Side-chain replacements in a minibinder against a Natrialbaceae dodecin

A tryptophan on a β-strand marked the middle of the site on the target, a dodecin family protein from Natrialbaceae. A neighbouring helix carried another tryptophan, a glutamate, a histidine and a phenylalanine. The binder was a 94-residue miniprotein. All structures and binding outcomes described here were computed, and none was measured.

Target sequence: MTAVKVIRVMGTSEESWEDAAHEAFREASQSVDDISGIRVENWTANVEDDEIVQYKATTEITFPVEH

Starting binder sequence: SLLKLKGPIVITITIIDKGGRRFVGRLTLKNPNEISLEEAEKYAEAIAKAILSAIRKGELSEEAIKAEIEKELEERGLADKVESVSVKVEPLPQ

Backbone model:
């Protein structure tokens, strides 16, 4: 039986949703050594004056837990 | 990139305008077992452009926004892989 833990991490970027997802992964990697999965839950963008000013990616990050 | 999404693939894009109104486009892909984040972003960019275009035009009904998304997907050659598109505008009237 395998147990995993799921945390939610938001990454942000001024460049792209892909970069925002990579930022979320990098942040999680600072706290968790053995990430086994990432799922992008949604991609959000803040808009000002008809331009995207910030990209955000909310991710669920999965890693195994020690018994 | 090493990050990949495995199917069924649902892409949800939320555009938040300055006043806090949320425009949500949701797209389900036909039957991909796996796509890269780079590939998934192509769909996300199409949705975002369509929503921004609708906002600029003042055509803010969910149906109008959905039609704009479908048009953008077709123009980018992405429509053939899309199973469904839905749109919500939140918060809708008070």
């Amino acid at each position: 039986m395998t147990a995993v833990k799921v945390i939610r991490v938001m990454g942000t970027s001024e460049e792209s949703w892909e970069d925002a997802a990579h930022e979320a992964f990098r942040e999680a990697s600072q706290s968790v050594d053995d990430i086994s999965g990432i799922r992008v839950e949604n991609w959000t963008a803040n808009v000002e004056d008809d331009e995207i000013v910030q990209y955000k990616a909310t991710t669920e990050i999965t890693f195994p837990v020690e018994h | 990139s090493l990050l990949k999404l495995k199917g069924p693939i649902v892409i949800t894009i939320t555009i938040i305008d300055k006043g806090g109104r949320r425009f949500v486009g949701r797209l389900t892909l036909k039957n991909p077992n796996e796509i890269s984040l780079e590939e998934a972003e192509k769909y996300a960019e199409a949705i975002a452009k369509a929503i921004l275009s609708a906002i600029r035009k003042g055509e803010l009904s969910e149906e109008a926004i959905k039609a704009e998304i479908e048009k953008e997907l077709e123009e980018r050659g992405l429509a053939d892989k899309v199973e469904s598109v839905s749109v919500k505008v939140e918060p809708l009237p008070q």

In the starting model, the binder's second strand paired with the target backbone at Trp43, Ala45 and Val47. Its first helix lay over target Trp17 and Trp43, and its N-terminal segment reached target His22, Phe25, Ile38 and Val40. Each mutant was made from, and compared with, the best design so far, termed the parent. All replacements were in the binder.

Predicted affinity following Ile13 to Thr, Glu45 to Asp and Ala48 to Met turned out lower, and the parent was retained. Ile13, on the second strand, had rested against target Trp17 and Trp43, while Ala48 and, marginally, Glu45 had met Trp17 from the helix. The mutant could not be placed reliably on the target. A polar threonine or a long methionine may have disturbed the packing around the tryptophans, but neither was tested separately.

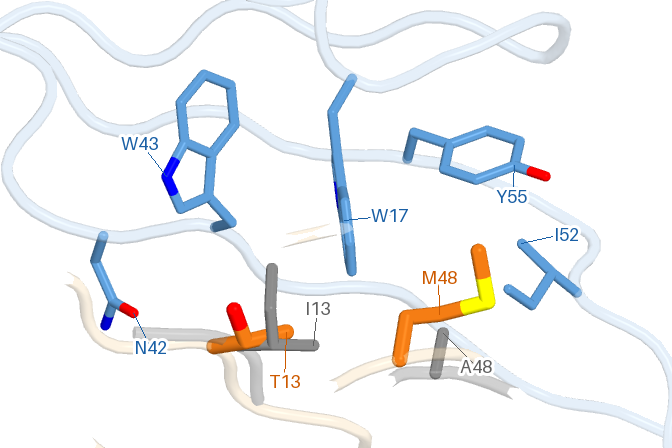
Ile13 to Thr and Ala48 to Met near target Trp17 and Trp43, with old side chains in gray, new ones in orange and target residues in blue. The close-ups each come from a single predicted structure, whose polar contacts are dashed; a bond that most other predictions lack is treated as absent in the text.

Following Glu45 to Tyr, the computed affinity increased relative to the parent, and the replacement was carried forward. Where the glutamate had only grazed target Trp17, the tyrosine lay against both Trp17 and Tyr55. Its ring probably suited this aromatic patch better than a carboxylate, outweighing the packing lost elsewhere with target Asn42, Val47 and Ile52.

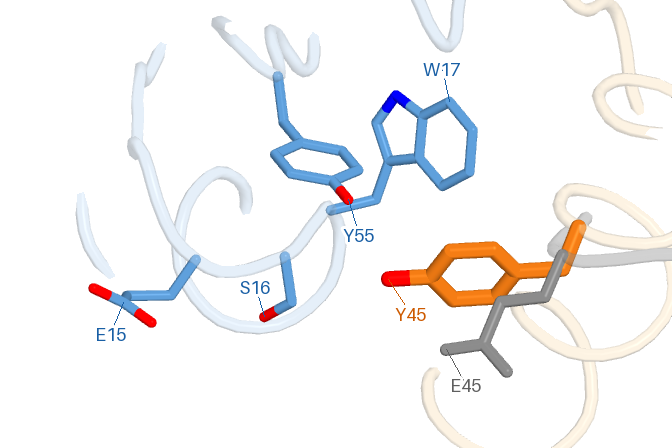
Glu45 to Tyr beside target Trp17 and Tyr55.

Giving the binder Glu41 to Ala and Ile51 to Val produced a large predicted improvement in binding, and this mutant became the parent. On the helix, Glu41 had hydrogen-bonded to the backbone of target Trp17 and Glu18, but had also held its negative charge near that of Glu18. Alanine fitted against Glu18 and Trp43 without that repulsion, and binder Lys6 gained a backbone hydrogen bond to target Ile38. Position 51 made no lasting contact in either form, so charge relief was the likelier cause, although it was not isolated.

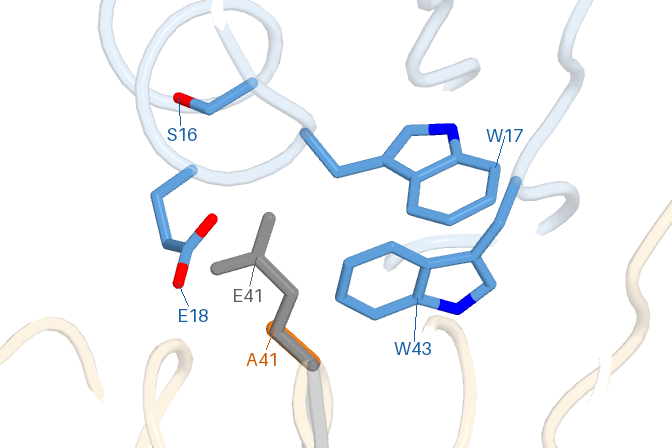
Glu41 to Ala beside target Trp17, Glu18 and Trp43.

Modelled affinity after Thr12 to Glu was much lower, and the mutant was discarded. The glutamate preserved the strand pairing with target Trp43 and added a hydrogen bond to target Asn42. However, the Lys6 bond to target Ile38 and the Ile11 contact with target Trp43 disappeared. The added bond thus brought no net benefit in this parent.

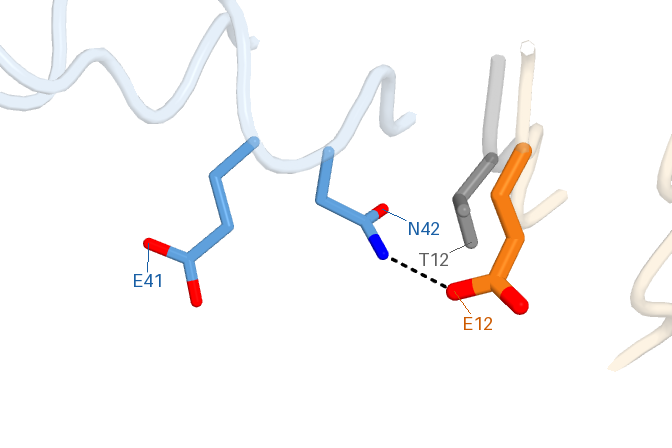
Thr12 to Glu beside target Glu41 and Asn42.

With Leu3 to Tyr, Thr14 to Tyr and Leu52 to Phe, predicted affinity fell far below that of the parent, which was kept. Position 3, in the N-terminal loop, lost target His22 and Phe25 and held only Ile38. On the second strand, Tyr14 leaned on target Asn42 but lacked the threonine's hydrogen bond to it. Phe52, on the helix, added a contact with target Ile52, yet other binder residues lost packing with target Trp43 and Val47. Together, the rings may have been too bulky.

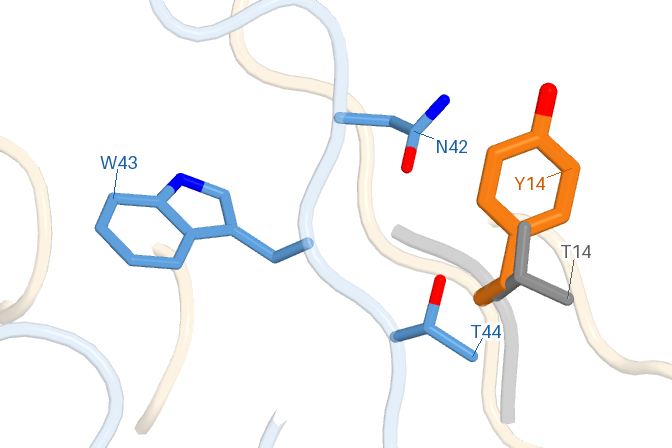
Thr14 to Tyr beside target Asn42, Trp43 and Thr44.

Introducing Tyr45 to Phe resulted in a computed loss of binding, so tyrosine stayed. In this parent, Tyr45 hydrogen-bonded to target Glu18 and to the backbone of target Trp17. Phenylalanine still lay against Trp17, but formed neither bond and exchanged target Glu18 and Tyr55 for Ile52. Since only a hydroxyl had been removed, that group appeared to anchor the ring.

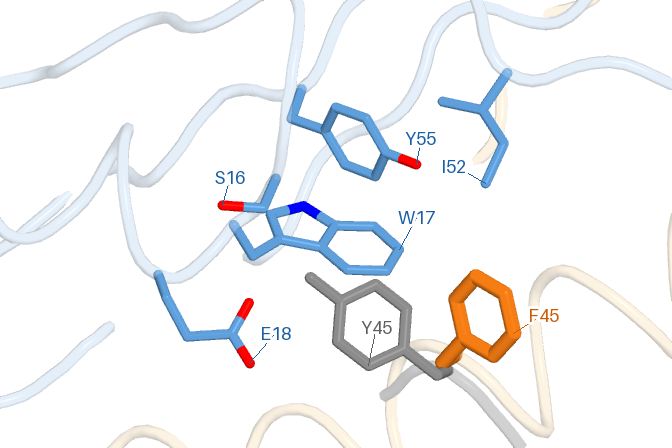
Tyr45 to Phe among target Trp17, Glu18, Ile52 and Tyr55.

Predicted affinity following Ser1 to Asp, Leu3 to Gly and Ile15 to Val proved far lower, and none was adopted. Ser1 had hydrogen-bonded to target His22, whereas aspartate only brushed target Phe25. Glycine gave up the Leu3 contacts with target His22, Phe25 and Ile38. Binder Leu2 took these over, but the Lys6 bond to Ile38 was lost. Val15 still reached target Val47, which pointed to the rearranged N-terminus as the more probable cause.

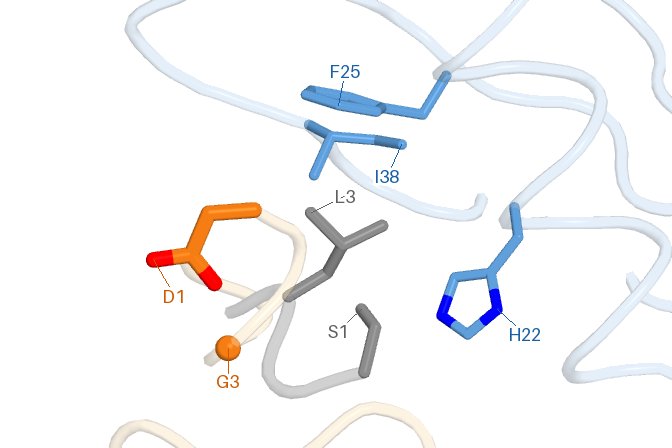
Leu3 to Gly and Ser1 to Asp near target His22, Phe25 and Ile38.

After Ile16 to Phe, modelled affinity decreased from the parent's level, and isoleucine was retained. The phenylalanine kept the backbone bonds to target Ala45 and Val47 and added packing against target Thr44, but nearby binder Lys18 lost its backbone bond to Val47. The larger ring may have loosened this end of the strand pairing.

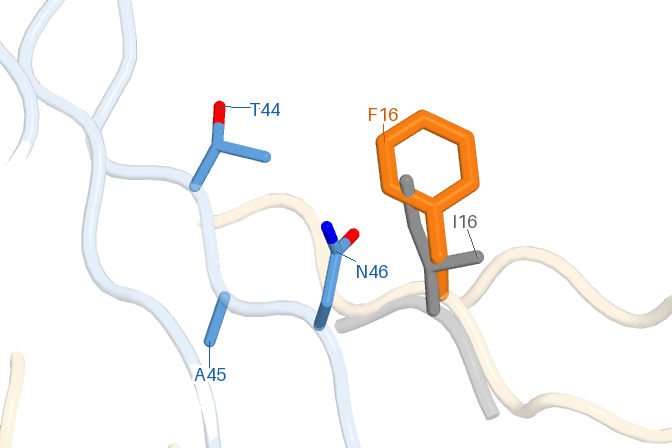
Ile16 to Phe beside target Thr44, Ala45 and Asn46.

Combining Thr12 to Glu with Ile55 to Leu led to a large predicted loss of binding, leaving the parent in place. Glu12 again hydrogen-bonded to target Asn42, and position 55, on the helix, made no persistent contact as either residue. The contacts did not explain the loss, although it resembled that with Glu12 alone.

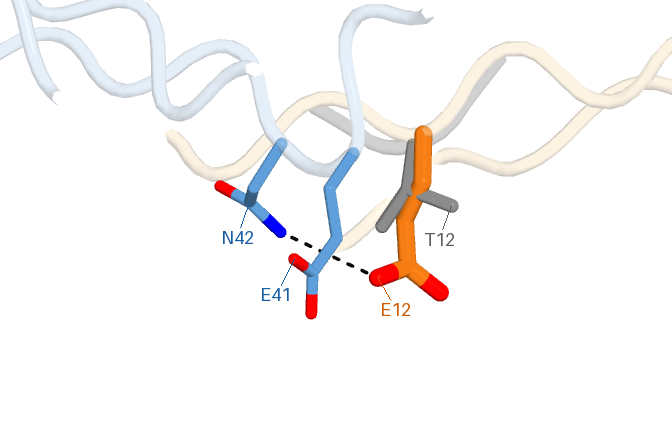
Thr12 to Glu next to target Glu41 and Asn42.

Computed affinity following Leu5 to Tyr, Ile15 to Phe and Arg56 to Lys was lower, and the mutant was set aside. On the first strand, Tyr5 hydrogen-bonded to target Trp43 and the Val40 backbone, but gave up the leucine's contact with Ile38. Phe15 still met target Val47, and Lys56 lay more firmly against target Asp50. Leu3 also lost target His22, and Lys6 its bond to Ile38, suggesting that the new bonds came at the expense of the N-terminal fit.

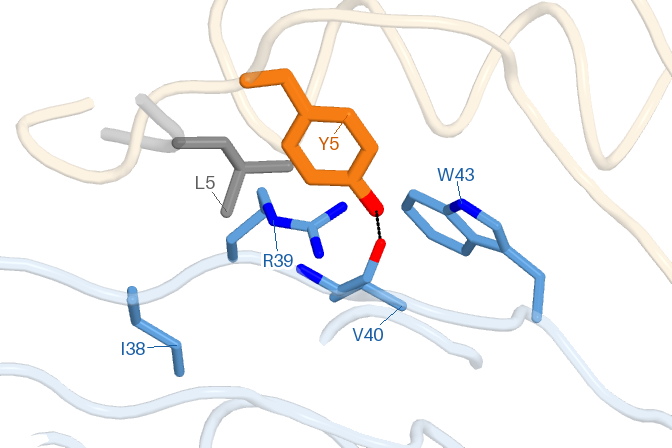
Leu5 to Tyr among target Ile38, Val40 and Trp43.

Following Thr12 to Glu and Arg56 to Lys, predicted affinity dropped sharply against the parent, which was again kept. Glu12 bonded to target Asn42 as before, and Lys56, like the arginine, only skimmed target Asp50. Binder Leu5 and Lys6 both lost hold of target Ile38, which may have contributed.

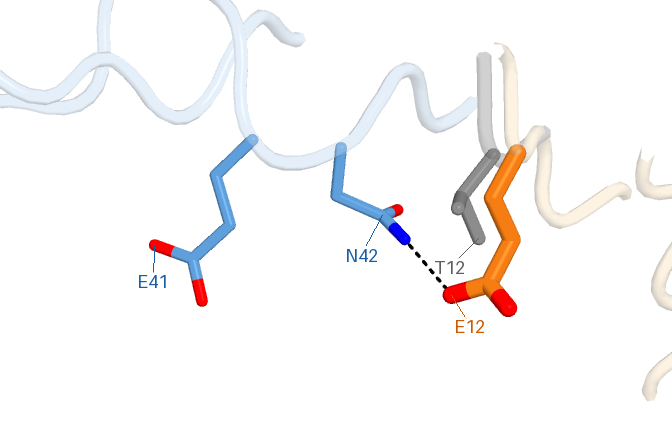
Thr12 to Glu with target Glu41 and Asn42.

Taking on Leu3 to Val and Ile11 to Arg weakened modelled binding, and neither was kept. The shorter valine touched target Gly37 instead of His22, Phe25 and Ile38. On the second strand, Arg11 gave up the isoleucine's packing with target Trp43 and brought a positive charge near target Arg39. Either the lost nonpolar contact or the repulsion could have been responsible.

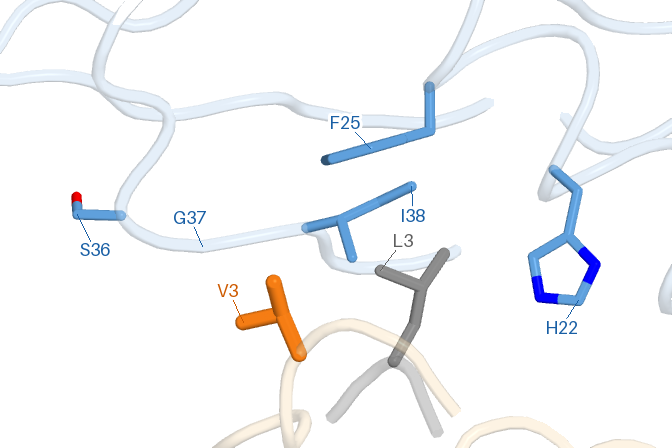
Leu3 to Val near target His22, Phe25, Gly37 and Ile38.

Predicted affinity with Lys6 to Arg, Asp17 to Asn and Arg56 to Trp came out lower, and the parent stood. Lys6 had lain against target Gly37 and paired with the Ile38 backbone, whereas arginine made no sustained contact. Positions 17 and 56 remained at the fringe of target Val47 and Asp50, respectively. Release of the first strand was a plausible cause, as Leu5 also left target Val40.

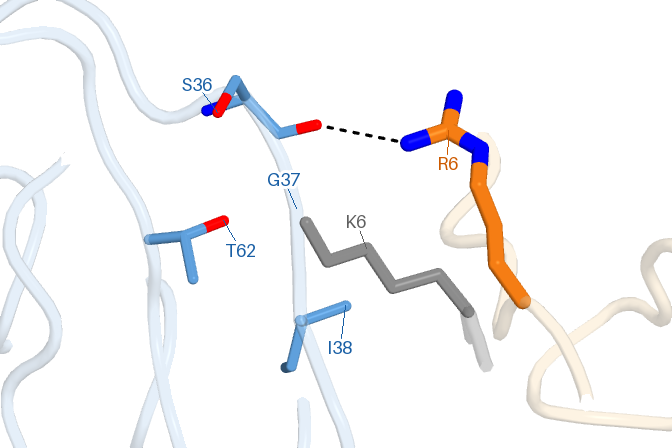
Lys6 to Arg near target Ser36, Gly37 and Ile38.

Following Thr12 to Glu, Ile47 to Glu and Ile55 to Leu, computed affinity rose above the parent's, and all three replacements were carried forward. Glu12 hydrogen-bonded to target Asn42, Leu55 grazed target Asp50, and binder Leu52 gained target Ile52. The same mutant without Glu47 had fared much worse, so this helix replacement made the difference in that combination. Position 47 had no stable target contact before or after, and the contacts did not reveal why it helped.

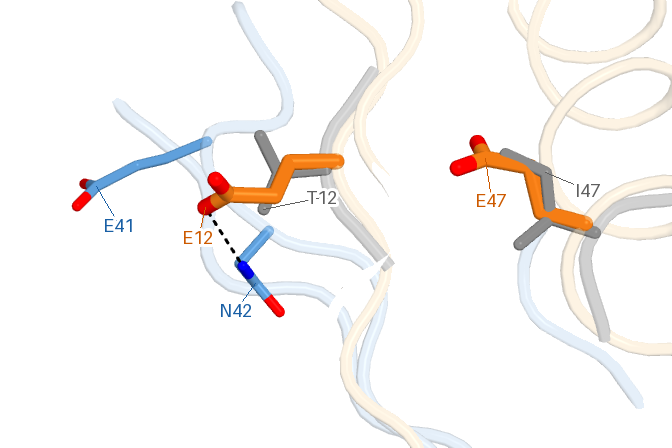
Thr12 to Glu and Ile47 to Glu, shown with target Glu41 and Asn42.

Applying Glu12 to Val, Ala41 to Glu and Glu70 to Leu caused a large predicted loss of binding, and the mutant was dropped. Val12 touched target Asn42 without hydrogen-bonding to it, and position 70, on the second helix, stayed out of the interface. Glu41 recovered its bonds to the target backbone but again placed its charge near target Glu18. Binder Lys18 gained a salt bridge with target Asp49, while Leu5 and Lys6 left target Ile38. The result was consistent with repulsion at position 41, without isolating it.

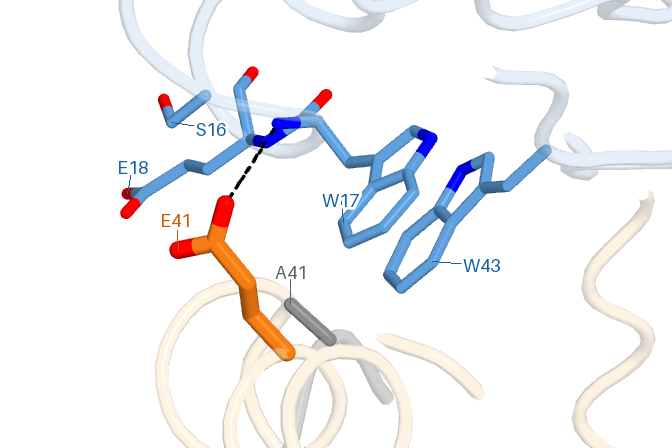
Ala41 to Glu beside target Trp17, Glu18 and Trp43.

Modelled affinity following Tyr45 to Phe in the new parent turned out much lower, and tyrosine was retained. Tyr45 had again hydrogen-bonded to target Glu18 and the Trp17 backbone, and without its hydroxyl no dependable binding arrangement emerged. This strengthened the inference that the hydroxyl helped to position the binder.

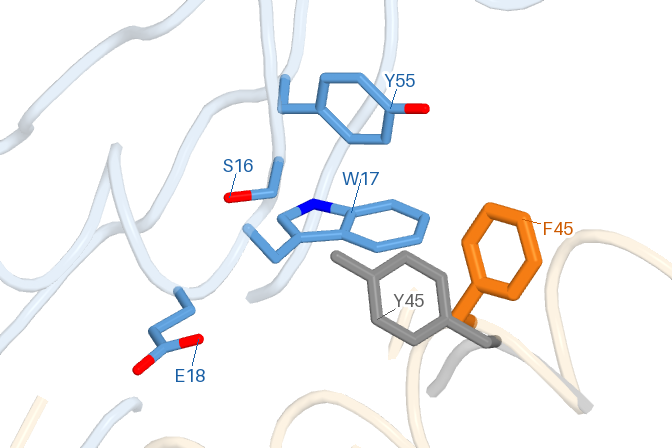
Tyr45 to Phe near target Trp17, Glu18 and Tyr55.

After Lys4 to Gln, predicted affinity declined relative to the parent, so lysine stayed. Lys4, on the first strand, had only brushed target Ile38, and glutamine made no consistent contact. Its neighbours were also affected, with Leu3 losing target His22 and Leu5 losing target Ile38 and Val40. The lysine may have helped indirectly to seat this segment.

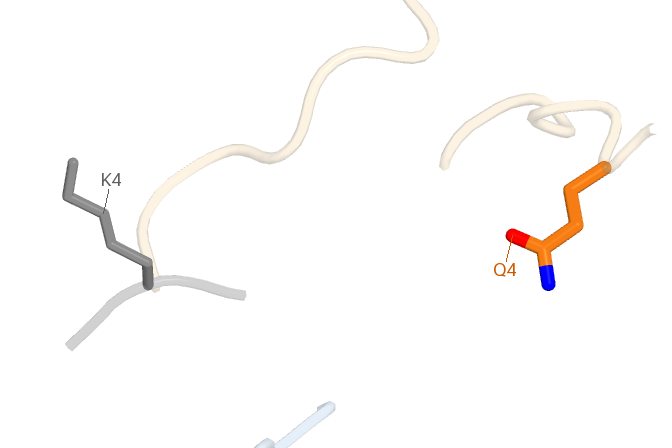
Lys4 to Gln, with the old binder overlaid on the new pose and no target residue near enough to be drawn.

Introducing Leu37 to Lys brought a large computed loss of binding, and the replacement was rejected. From the first helix, Leu37 had nestled among target Glu18, Ala21, His22 and Trp43. With lysine, no trustworthy complex was obtained. Burying a charge in this largely nonpolar space probably cost more than any attraction to Glu18 could repay.

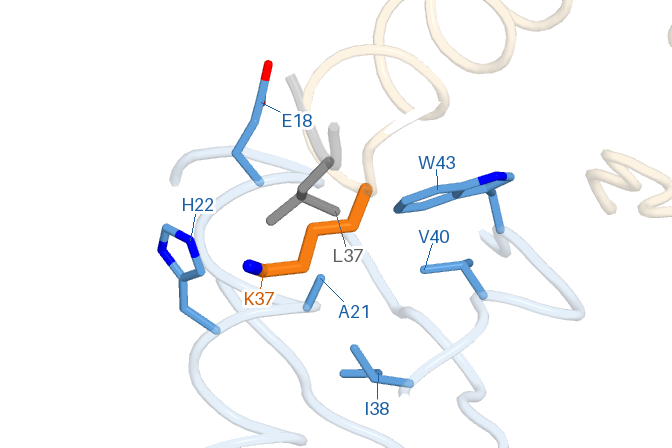
Leu37 to Lys among target Glu18, Ala21, His22 and Trp43.

The best design overall carried Thr12 to Glu, Glu41 to Ala, Glu45 to Tyr, Ile47 to Glu, Ile51 to Val and Ile55 to Leu. Its interface was modelled with confidence, and its predicted binding was far better than that of the starting design.

Final binder sequence: SLLKLKGPIVIEITIIDKGGRRFVGRLTLKNPNEISLEEAAKYAYAEAKAVLSALRKGELSEEAIKAEIEKELEERGLADKVESVSVKVEPLPQ

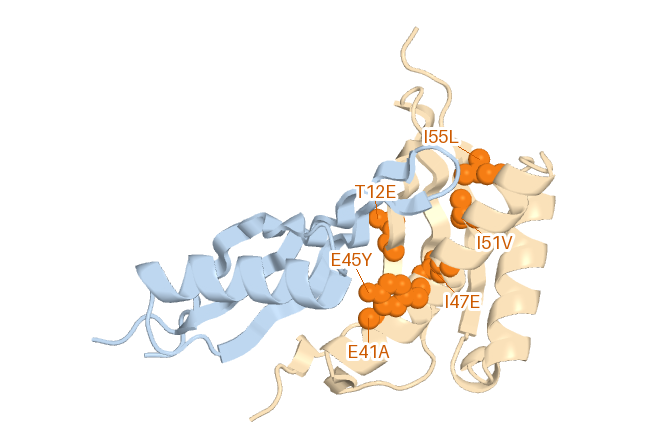
The final complex, with the target in pale blue, the binder in pale orange and side chains that differ from the start as orange spheres.

The predictions favored a binder that paired its backbone with target Trp43, Ala45 and Val47 through positions 12 to 18, and with target Ile38 through Lys6. They favored nonpolar cover for the target's tryptophans, supplied by Ile11, Ile13, Leu37 and the helix alanines. Beside target Trp17 and Glu18, they preferred a small, uncharged residue at binder position 41 and tyrosine, with both ring and hydroxyl, at 45. The best design also kept Leu3 against target His22 and Phe25, and Leu5 against target Ile38, Val40 and Trp43. Glu12 was favored only in the combination that included Glu47.

The predictions disfavored lysine at binder position 37, phenylalanine at 16 or 45, and glutamine at 4. On the weaker evidence of combined replacements, they also disfavored like charges facing target Glu18 or Arg39, and smaller or aromatic substitutes for Leu3. An added hydrogen bond or contact was no assurance of better predicted binding, particularly when the strand pairing or the N-terminal packing gave way.